The target is the PrpR N-terminal domain-containing protein from a Sinobaca species.

Target sequence: MIVKIGILAPYRGLEHVVLDQAAQIDGIEIEVSVTREVDALRQAALLEERGVDVLVSRGLTAETIKGSVSVPLIEIEVSGFDILRTLLLVKGTKEQARVIGFPSVCSGVSEVSKLLAFSIPYTQVNTTAETERAVQAAWEAGTSLIIGDAVTMSFAEKFGLKGIMITSGKESVAQAIQQARQIGHVLLKKNRKRRPINR

Starting nanobody, numbered sequentially along the chain: EVQLVESGGGLVQPGGSLRLSCAASGGTSGKYVIGWFRQAPGKEREFVAAIEWSSGETAYADSVKGRFTISADNSKNTAYLQMNSLKPEDTAVYYCAKLSGSFITDWGQGTLVTVSS

The two are predicted to dock like this:
């Protein structure tokens, strides 16, 4: 059985990690769309029409399509190691920096910064609109470096701020793909009458 | 739950080398991070290096980058810290730790490294 996995990647670097990790996993077929958040609903629908069994995405892109897709959606997590890697890079700068991200990312930043004996302010956001306001507020306050996801980076660029994207590494991506395969396998077994899709 | 046992500490002259080992037992292999931390007398414990077990990705504190190398041997369930070009300021008790998510879940007992003439 081959599980068809559609991946909405909010940045190109994630596509590279996905393809690299997927090549090491048997029994799957991958289609990747590098998709801005504003196009996420349309691209998710196109992938479903092409007969993917499972969708995979991350961050605000995943939040945008959650609840409007009919196949399972697996989220790629931001791990403690991903946060550690990012904060080590930020600690090496002399920039006035701020993290803008989901509560789970900000919680991880709080814990990892203690391990590094390093303090960095953060702003929790849950939506694209909150993210834009947070980046604008940071710009007005004289912040020079924004840390966050792809949506946060897009707003930082609009205000001419430097950005460091919190990226998902190999383990987080591999876990998501393995989980998507496992779920898709269960669904394909339950739906053995699934017809070939004319594509 | 994992039990972590460090070894390889000792007395070494400046410019010398040591390799520390962190043997893990009682846990499952898989997705976790092994980190090395150190604590000099009268100072706070500080991060040294980490390895993400499943991917082999590594990270280093700036103070040790280029001198220390973290690695893992899955067959022995052991992480290593190769310490080269040692300086007196590297003198500390070195602890390995397991991270799950963003939290340390287990600490080793520590191994003393002394860099002195």

All structures and binding effects described here are model predictions, and experiments might show otherwise.

In the first step, S102->W is expected to leave binding about as it is. The CDR3 serine rests against target G108, whereas tryptophan also reaches I83, S107, E111 and V112. The broader contact brings no clear benefit, so the starting design remains the reference, the best design so far.

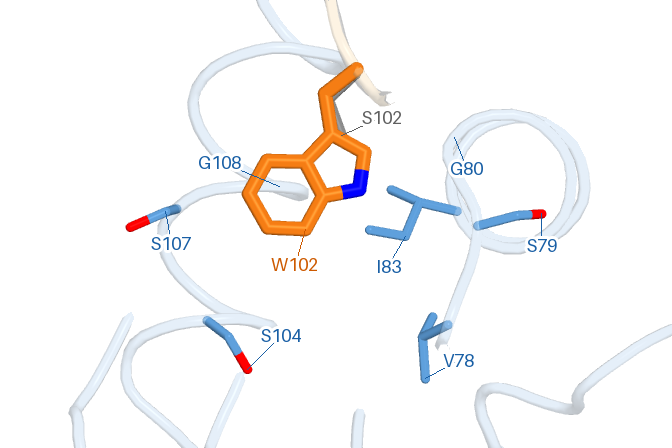
S102->W is shown near target I83, S107 and G108, with the old side chain in gray, the new one in orange and target residues in blue. Only one of the repeated predictions is pictured each time, with dashes for its possible hydrogen bonds; only those that persist from model to model count as bonds in the text.

Under Y32->H/E52->F, predicted affinity for the target goes down sharply. Binder Y32, in CDR1, has no stable contact, while E52, in CDR2, lies against target F81 and E171. The variant cannot be placed reliably on the target, so neither substitution can be singled out, and both are dropped.

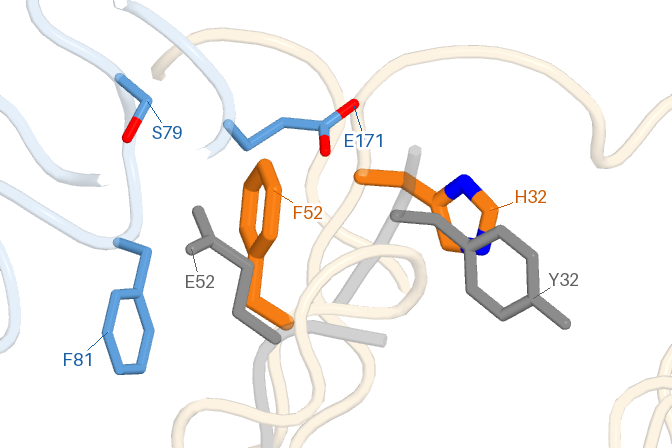
E52->F and Y32->H are shown with target S79, F81 and E171.

S54->D appears, in the model, to impair binding to the target. This CDR2 serine only grazes target E171, and aspartate puts a negative charge beside that glutamate. Repulsion between the carboxylates is the likely cost, and serine stays.

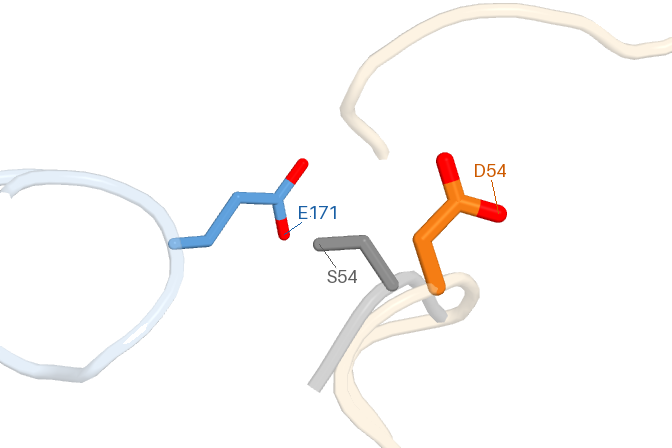
S54->D is shown with target E171.

Under L99->I, the computed affinity of this binder hardly moves. Leucine and isoleucine at this CDR3 position both lie against target L115, which suggests that either branching pattern serves the hydrophobic contact. The reference is unchanged.

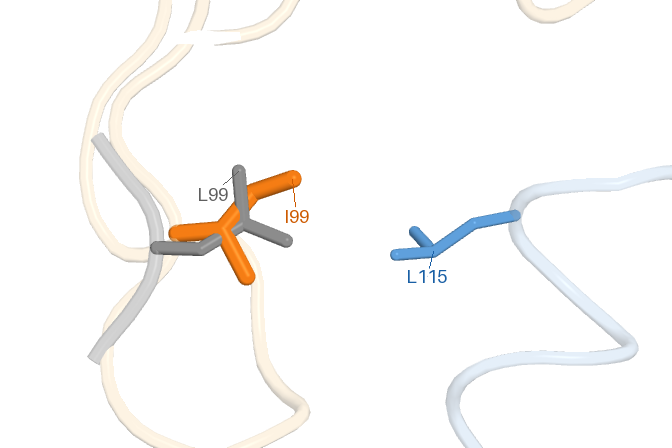
L99->I is shown with target L115.

K31->E is expected to leave binding roughly as is. The CDR1 lysine touches target E171 and Q175; glutamate keeps only E171 and brings a like charge close to it. Elsewhere, binder E52 is no longer close to that charge, R45 hydrogen-bonds to the target K114 backbone, L99 and F103 reach target G80, and I104 loses target L115. These shifts may offset one another, and the substitution is not kept.

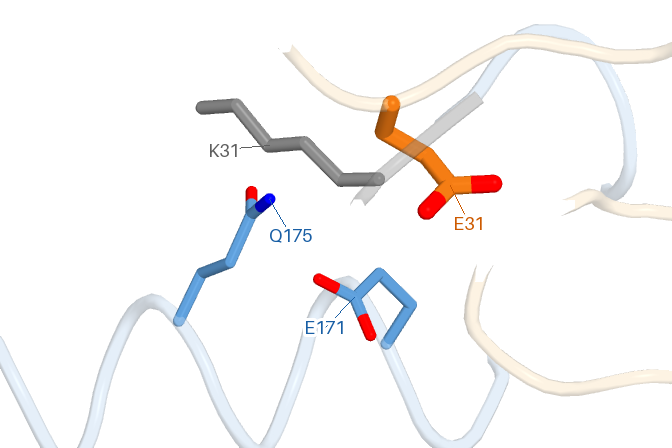
K31->E is shown with target E171 and Q175.

Under K31->T, predicted affinity for the target holds about steady. Threonine forms hydrogen bonds to target E171 and Q175, and the like-charge pairing of binder E52 with E171 again disappears. Since basic, acidic and neutral polar residues fare alike, position 31 seems tolerant. Lysine is retained.

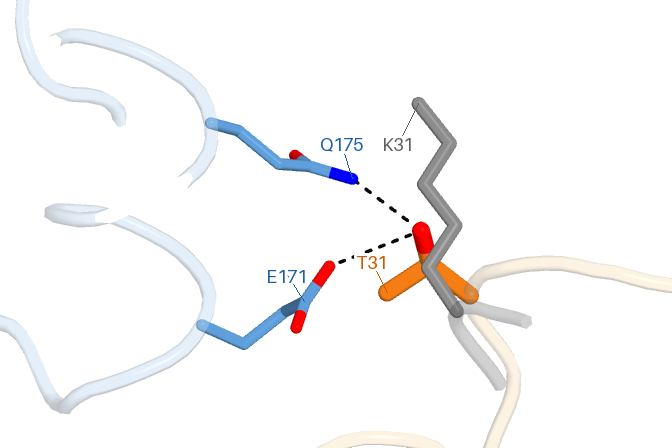
K31->T is shown with target E171 and Q175.

A50->W/F103->H appears to impair modelled binding severely. Binder A50, in CDR2, makes only marginal contact with target F81 and L84, and F103, in CDR3, leans on target E111. The variant has no dependable bound arrangement from which to read new contacts, and the pair is set aside.

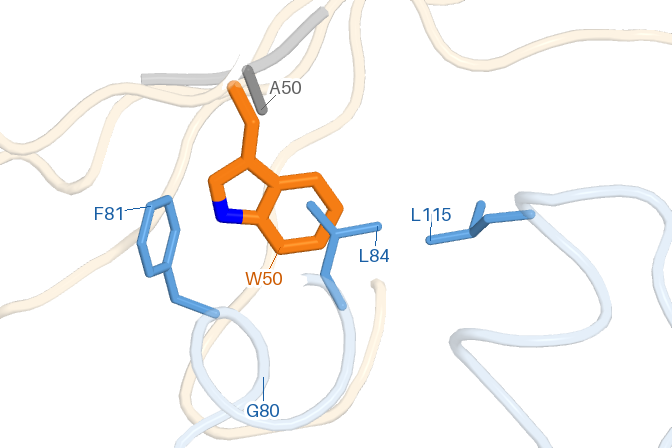
A50->W is shown with target G80, F81, L84 and L115.

Under F103->H alone, the predicted affinity of this binder moves upward. Histidine keeps the contact with target E111 and adds a hydrogen bond that phenylalanine cannot make, while binder S102 also comes to touch E111. A polar ring plausibly suits the carboxylate better, and this variant becomes the reference. The result also implicates A50->W in the preceding loss, perhaps because tryptophan is too bulky for that site.

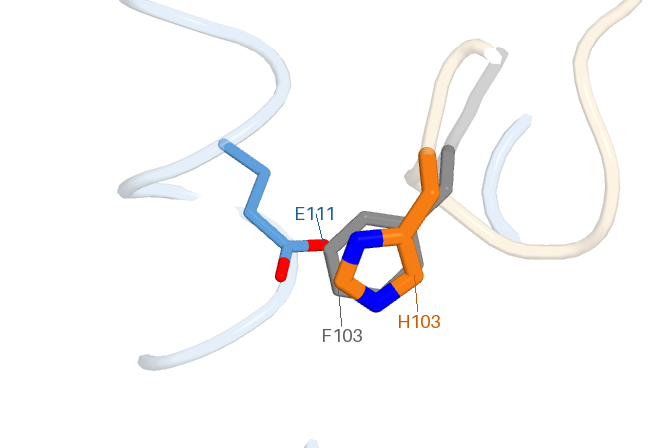
F103->H is shown with target E111.

S102->F is expected to improve binding. Serine now touches target G108 and E111, and phenylalanine extends this to S79, G80, I83 and V112. Glycines leave room for a ring to lie close to the backbone, with the aliphatic residues offering a nonpolar surround. Tryptophan gave no such gain, so shape may matter more than bulk, although it was tried before binder H103 was present. F102 joins the reference.

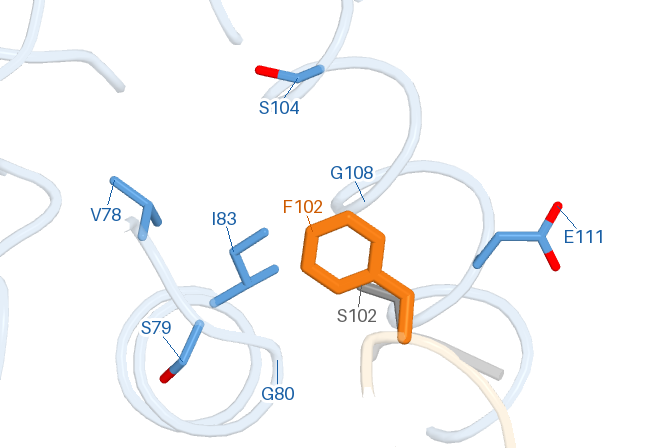
S102->F is shown with target S79, G80, I83, G108 and E111.

Under I104->V, computed affinity for the target holds nearly steady. The shorter CDR3 side chain still meets target L115, as binder L99 now does too, and binder K31 gains packing against target Q175. The missing methyl group seems dispensable, but with no clear gain I104 stays.

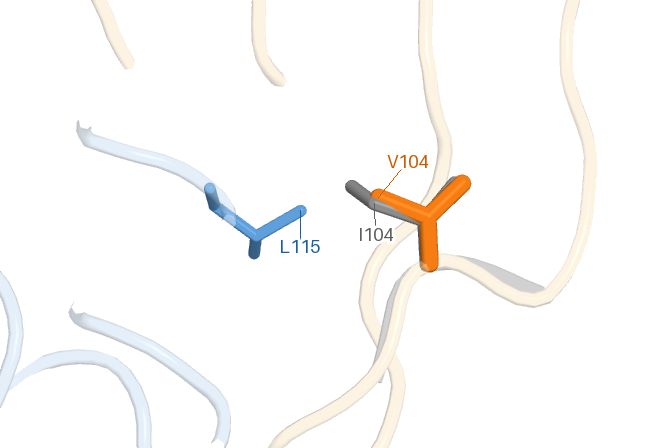
I104->V is shown with target L115.

E57->N appears to impair predicted binding. Both residues at this CDR2 position rest on target F81, and binder K31 gains a hydrogen bond to target S172, so the contacts do not explain the decline. The lost charge may matter, since E57 forms a salt bridge with target R85 in the starting design, though not in the current reference. Glutamate is kept.

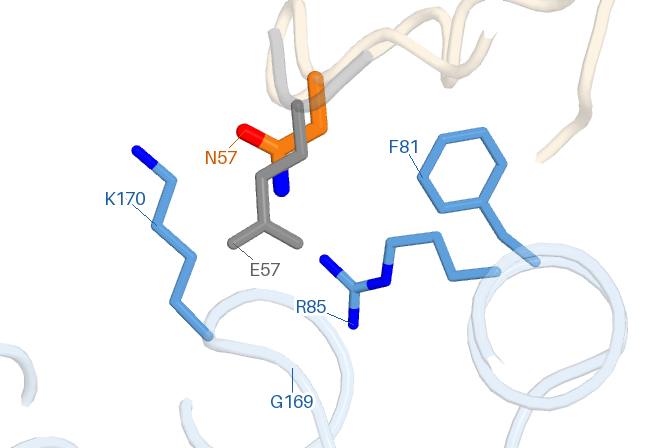
E57->N is shown with target F81, R85, G169 and K170.

Under E52->L/F102->R, the modelled affinity of this binder moves steeply downward. Leucine preserves the contacts with target F81 and E171 and removes a like-charge pairing. Arginine keeps target I83, G108 and E111 and adds S104, but gives up S79, G80 and V112. A charged chain may fit this largely nonpolar patch poorly, though the two effects cannot be separated. Neither substitution is adopted.

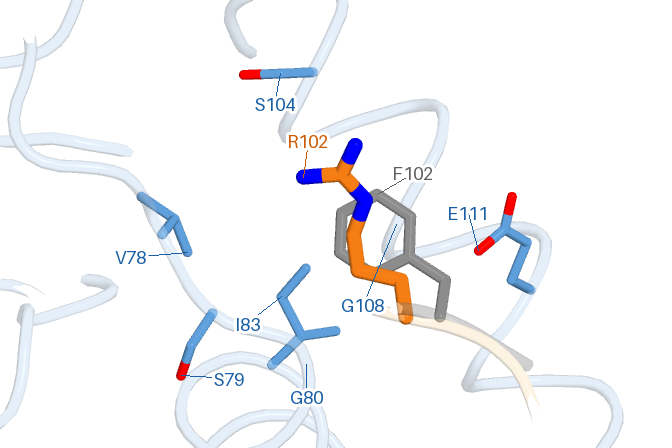
F102->R is shown with target S79, G80, I83, S104, G108 and E111.

K31->L/E52->D is expected to weaken binding. In the current reference, binder K31 forms a salt bridge with target E77 and a hydrogen bond with Q175; leucine can make neither and only touches E171. The shorter aspartate keeps target F81 but loses E171, both its packing and its nearby charge. Either substitution could be responsible, and the reference stands.

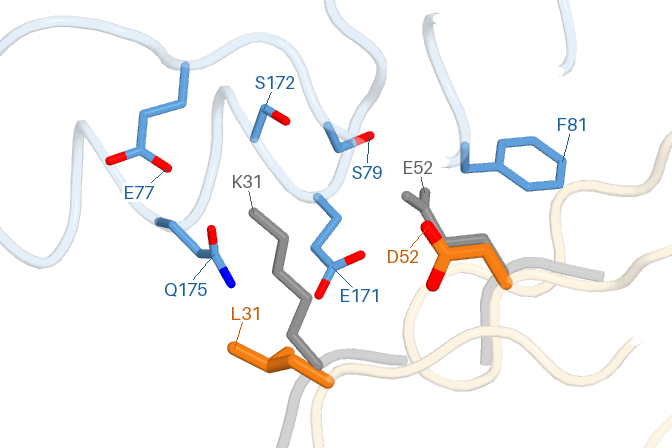
K31->L/E52->D is shown with target E77, F81, E171 and Q175.

Under V33->Y/E57->L, predicted affinity for the target goes down. Binder positions 33, in CDR1, and 57 lie against target F81 both before and after, leaving the cause unclear. The decline is consistent with a preference for glutamate at 57, but tyrosine might equally crowd F81. The pair is discarded.

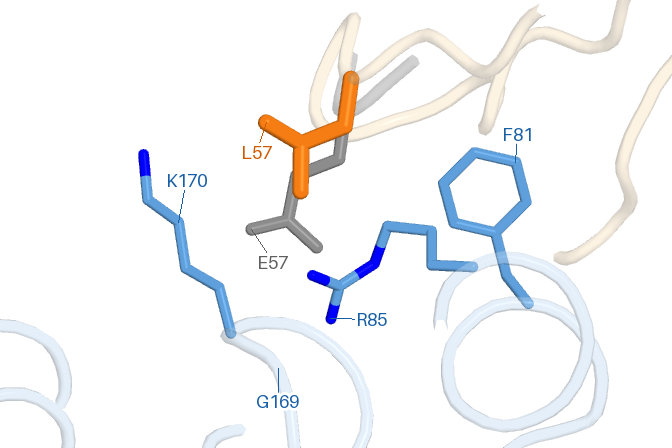
E57->L is shown with target F81, R85, G169 and K170.

G101->M/F102->G appears to impair computed binding greatly. In CDR3, methionine merely exchanges a glancing contact with target G80 for one with E111. Glycine at 102 forms a backbone hydrogen bond with target V112 but forfeits all the packing of the ring. Binder L99 gains target L115, while K31 loses its bond to target Q175. Removing the ring is a plausible cause, although moving the glycine may also reshape the loop. The reference is retained.

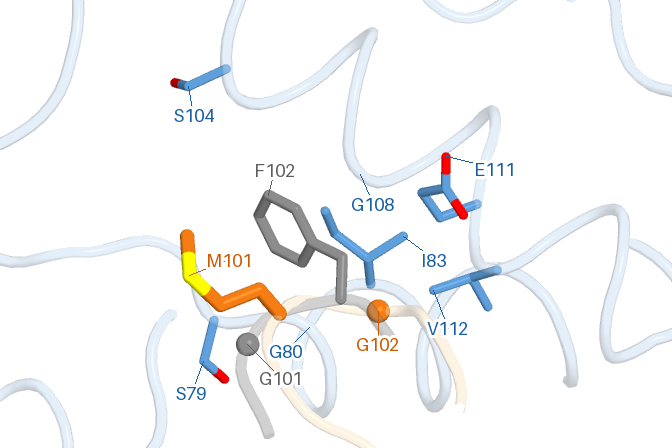
F102->G and G101->M are shown with target G80, I83, G108, E111 and V112.

Under S54->R/A59->L, the predicted affinity of this binder moves upward. Arginine turns the serine's hydrogen bond with target E171 into a salt bridge, offering the opposite charge to the unfavorable aspartate tried earlier. Leucine at 59, also in CDR2, reaches beyond target F81 to L84, R85 and L88 along the same helix. Binder E57 gains a hydrogen bond to the target K170 backbone, and the like-charge pairing of E52 with target E171 is relieved. Both substitutions make chemical sense, but neither is tested alone, and they are carried forward together.

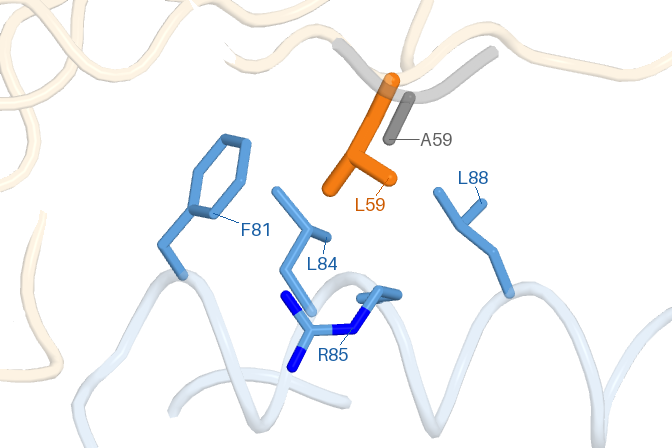
A59->L is shown with target F81, L84, R85 and L88.

The best design overall therefore carries S54->R/A59->L/S102->F/F103->H. It is predicted to bind far better than the starting nanobody, with a confidently modelled interface.

Final sequence: EVQLVESGGGLVQPGGSLRLSCAASGGTSGKYVIGWFRQAPGKEREFVAAIEWRSGETLYADSVKGRFTISADNSKNTAYLQMNSLKPEDTAVYYCAKLSGFHITDWGQGTLVTVSS

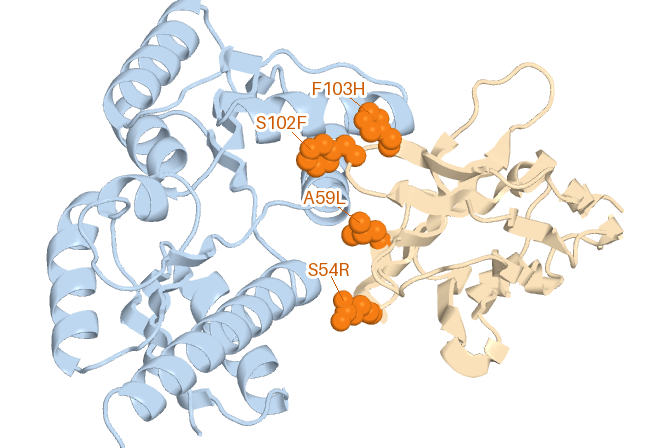
The whole final complex is shown with the target in pale blue, the binder in pale orange and the side chains that differ from the start as orange spheres.

The predictions favor a binder that covers this target's hydrophobic helical surface and meets its glutamates with complementary partners. Binder V33, F47 and L59 supply nonpolar contact across target F81, L84 and L88, while framework F37 and an aliphatic residue at 104 cover target L115. Phenylalanine is the best residue tried at 102, lying over target G80, I83, G108 and V112. Beside it, histidine at 103 provides a hydrogen bond to target E111. Arginine at 54, favored in combination with L59, pairs with target E171, and glutamate is best kept at 57, against target F81 and K170.

Binder positions 31, 99 and 104 tolerate the single substitutions tried, without evident gain. The predictions argue against an acid at 54, asparagine at 57 and probably tryptophan at 50. They also advise caution in replacing E52 or F102, although that evidence comes only from paired substitutions.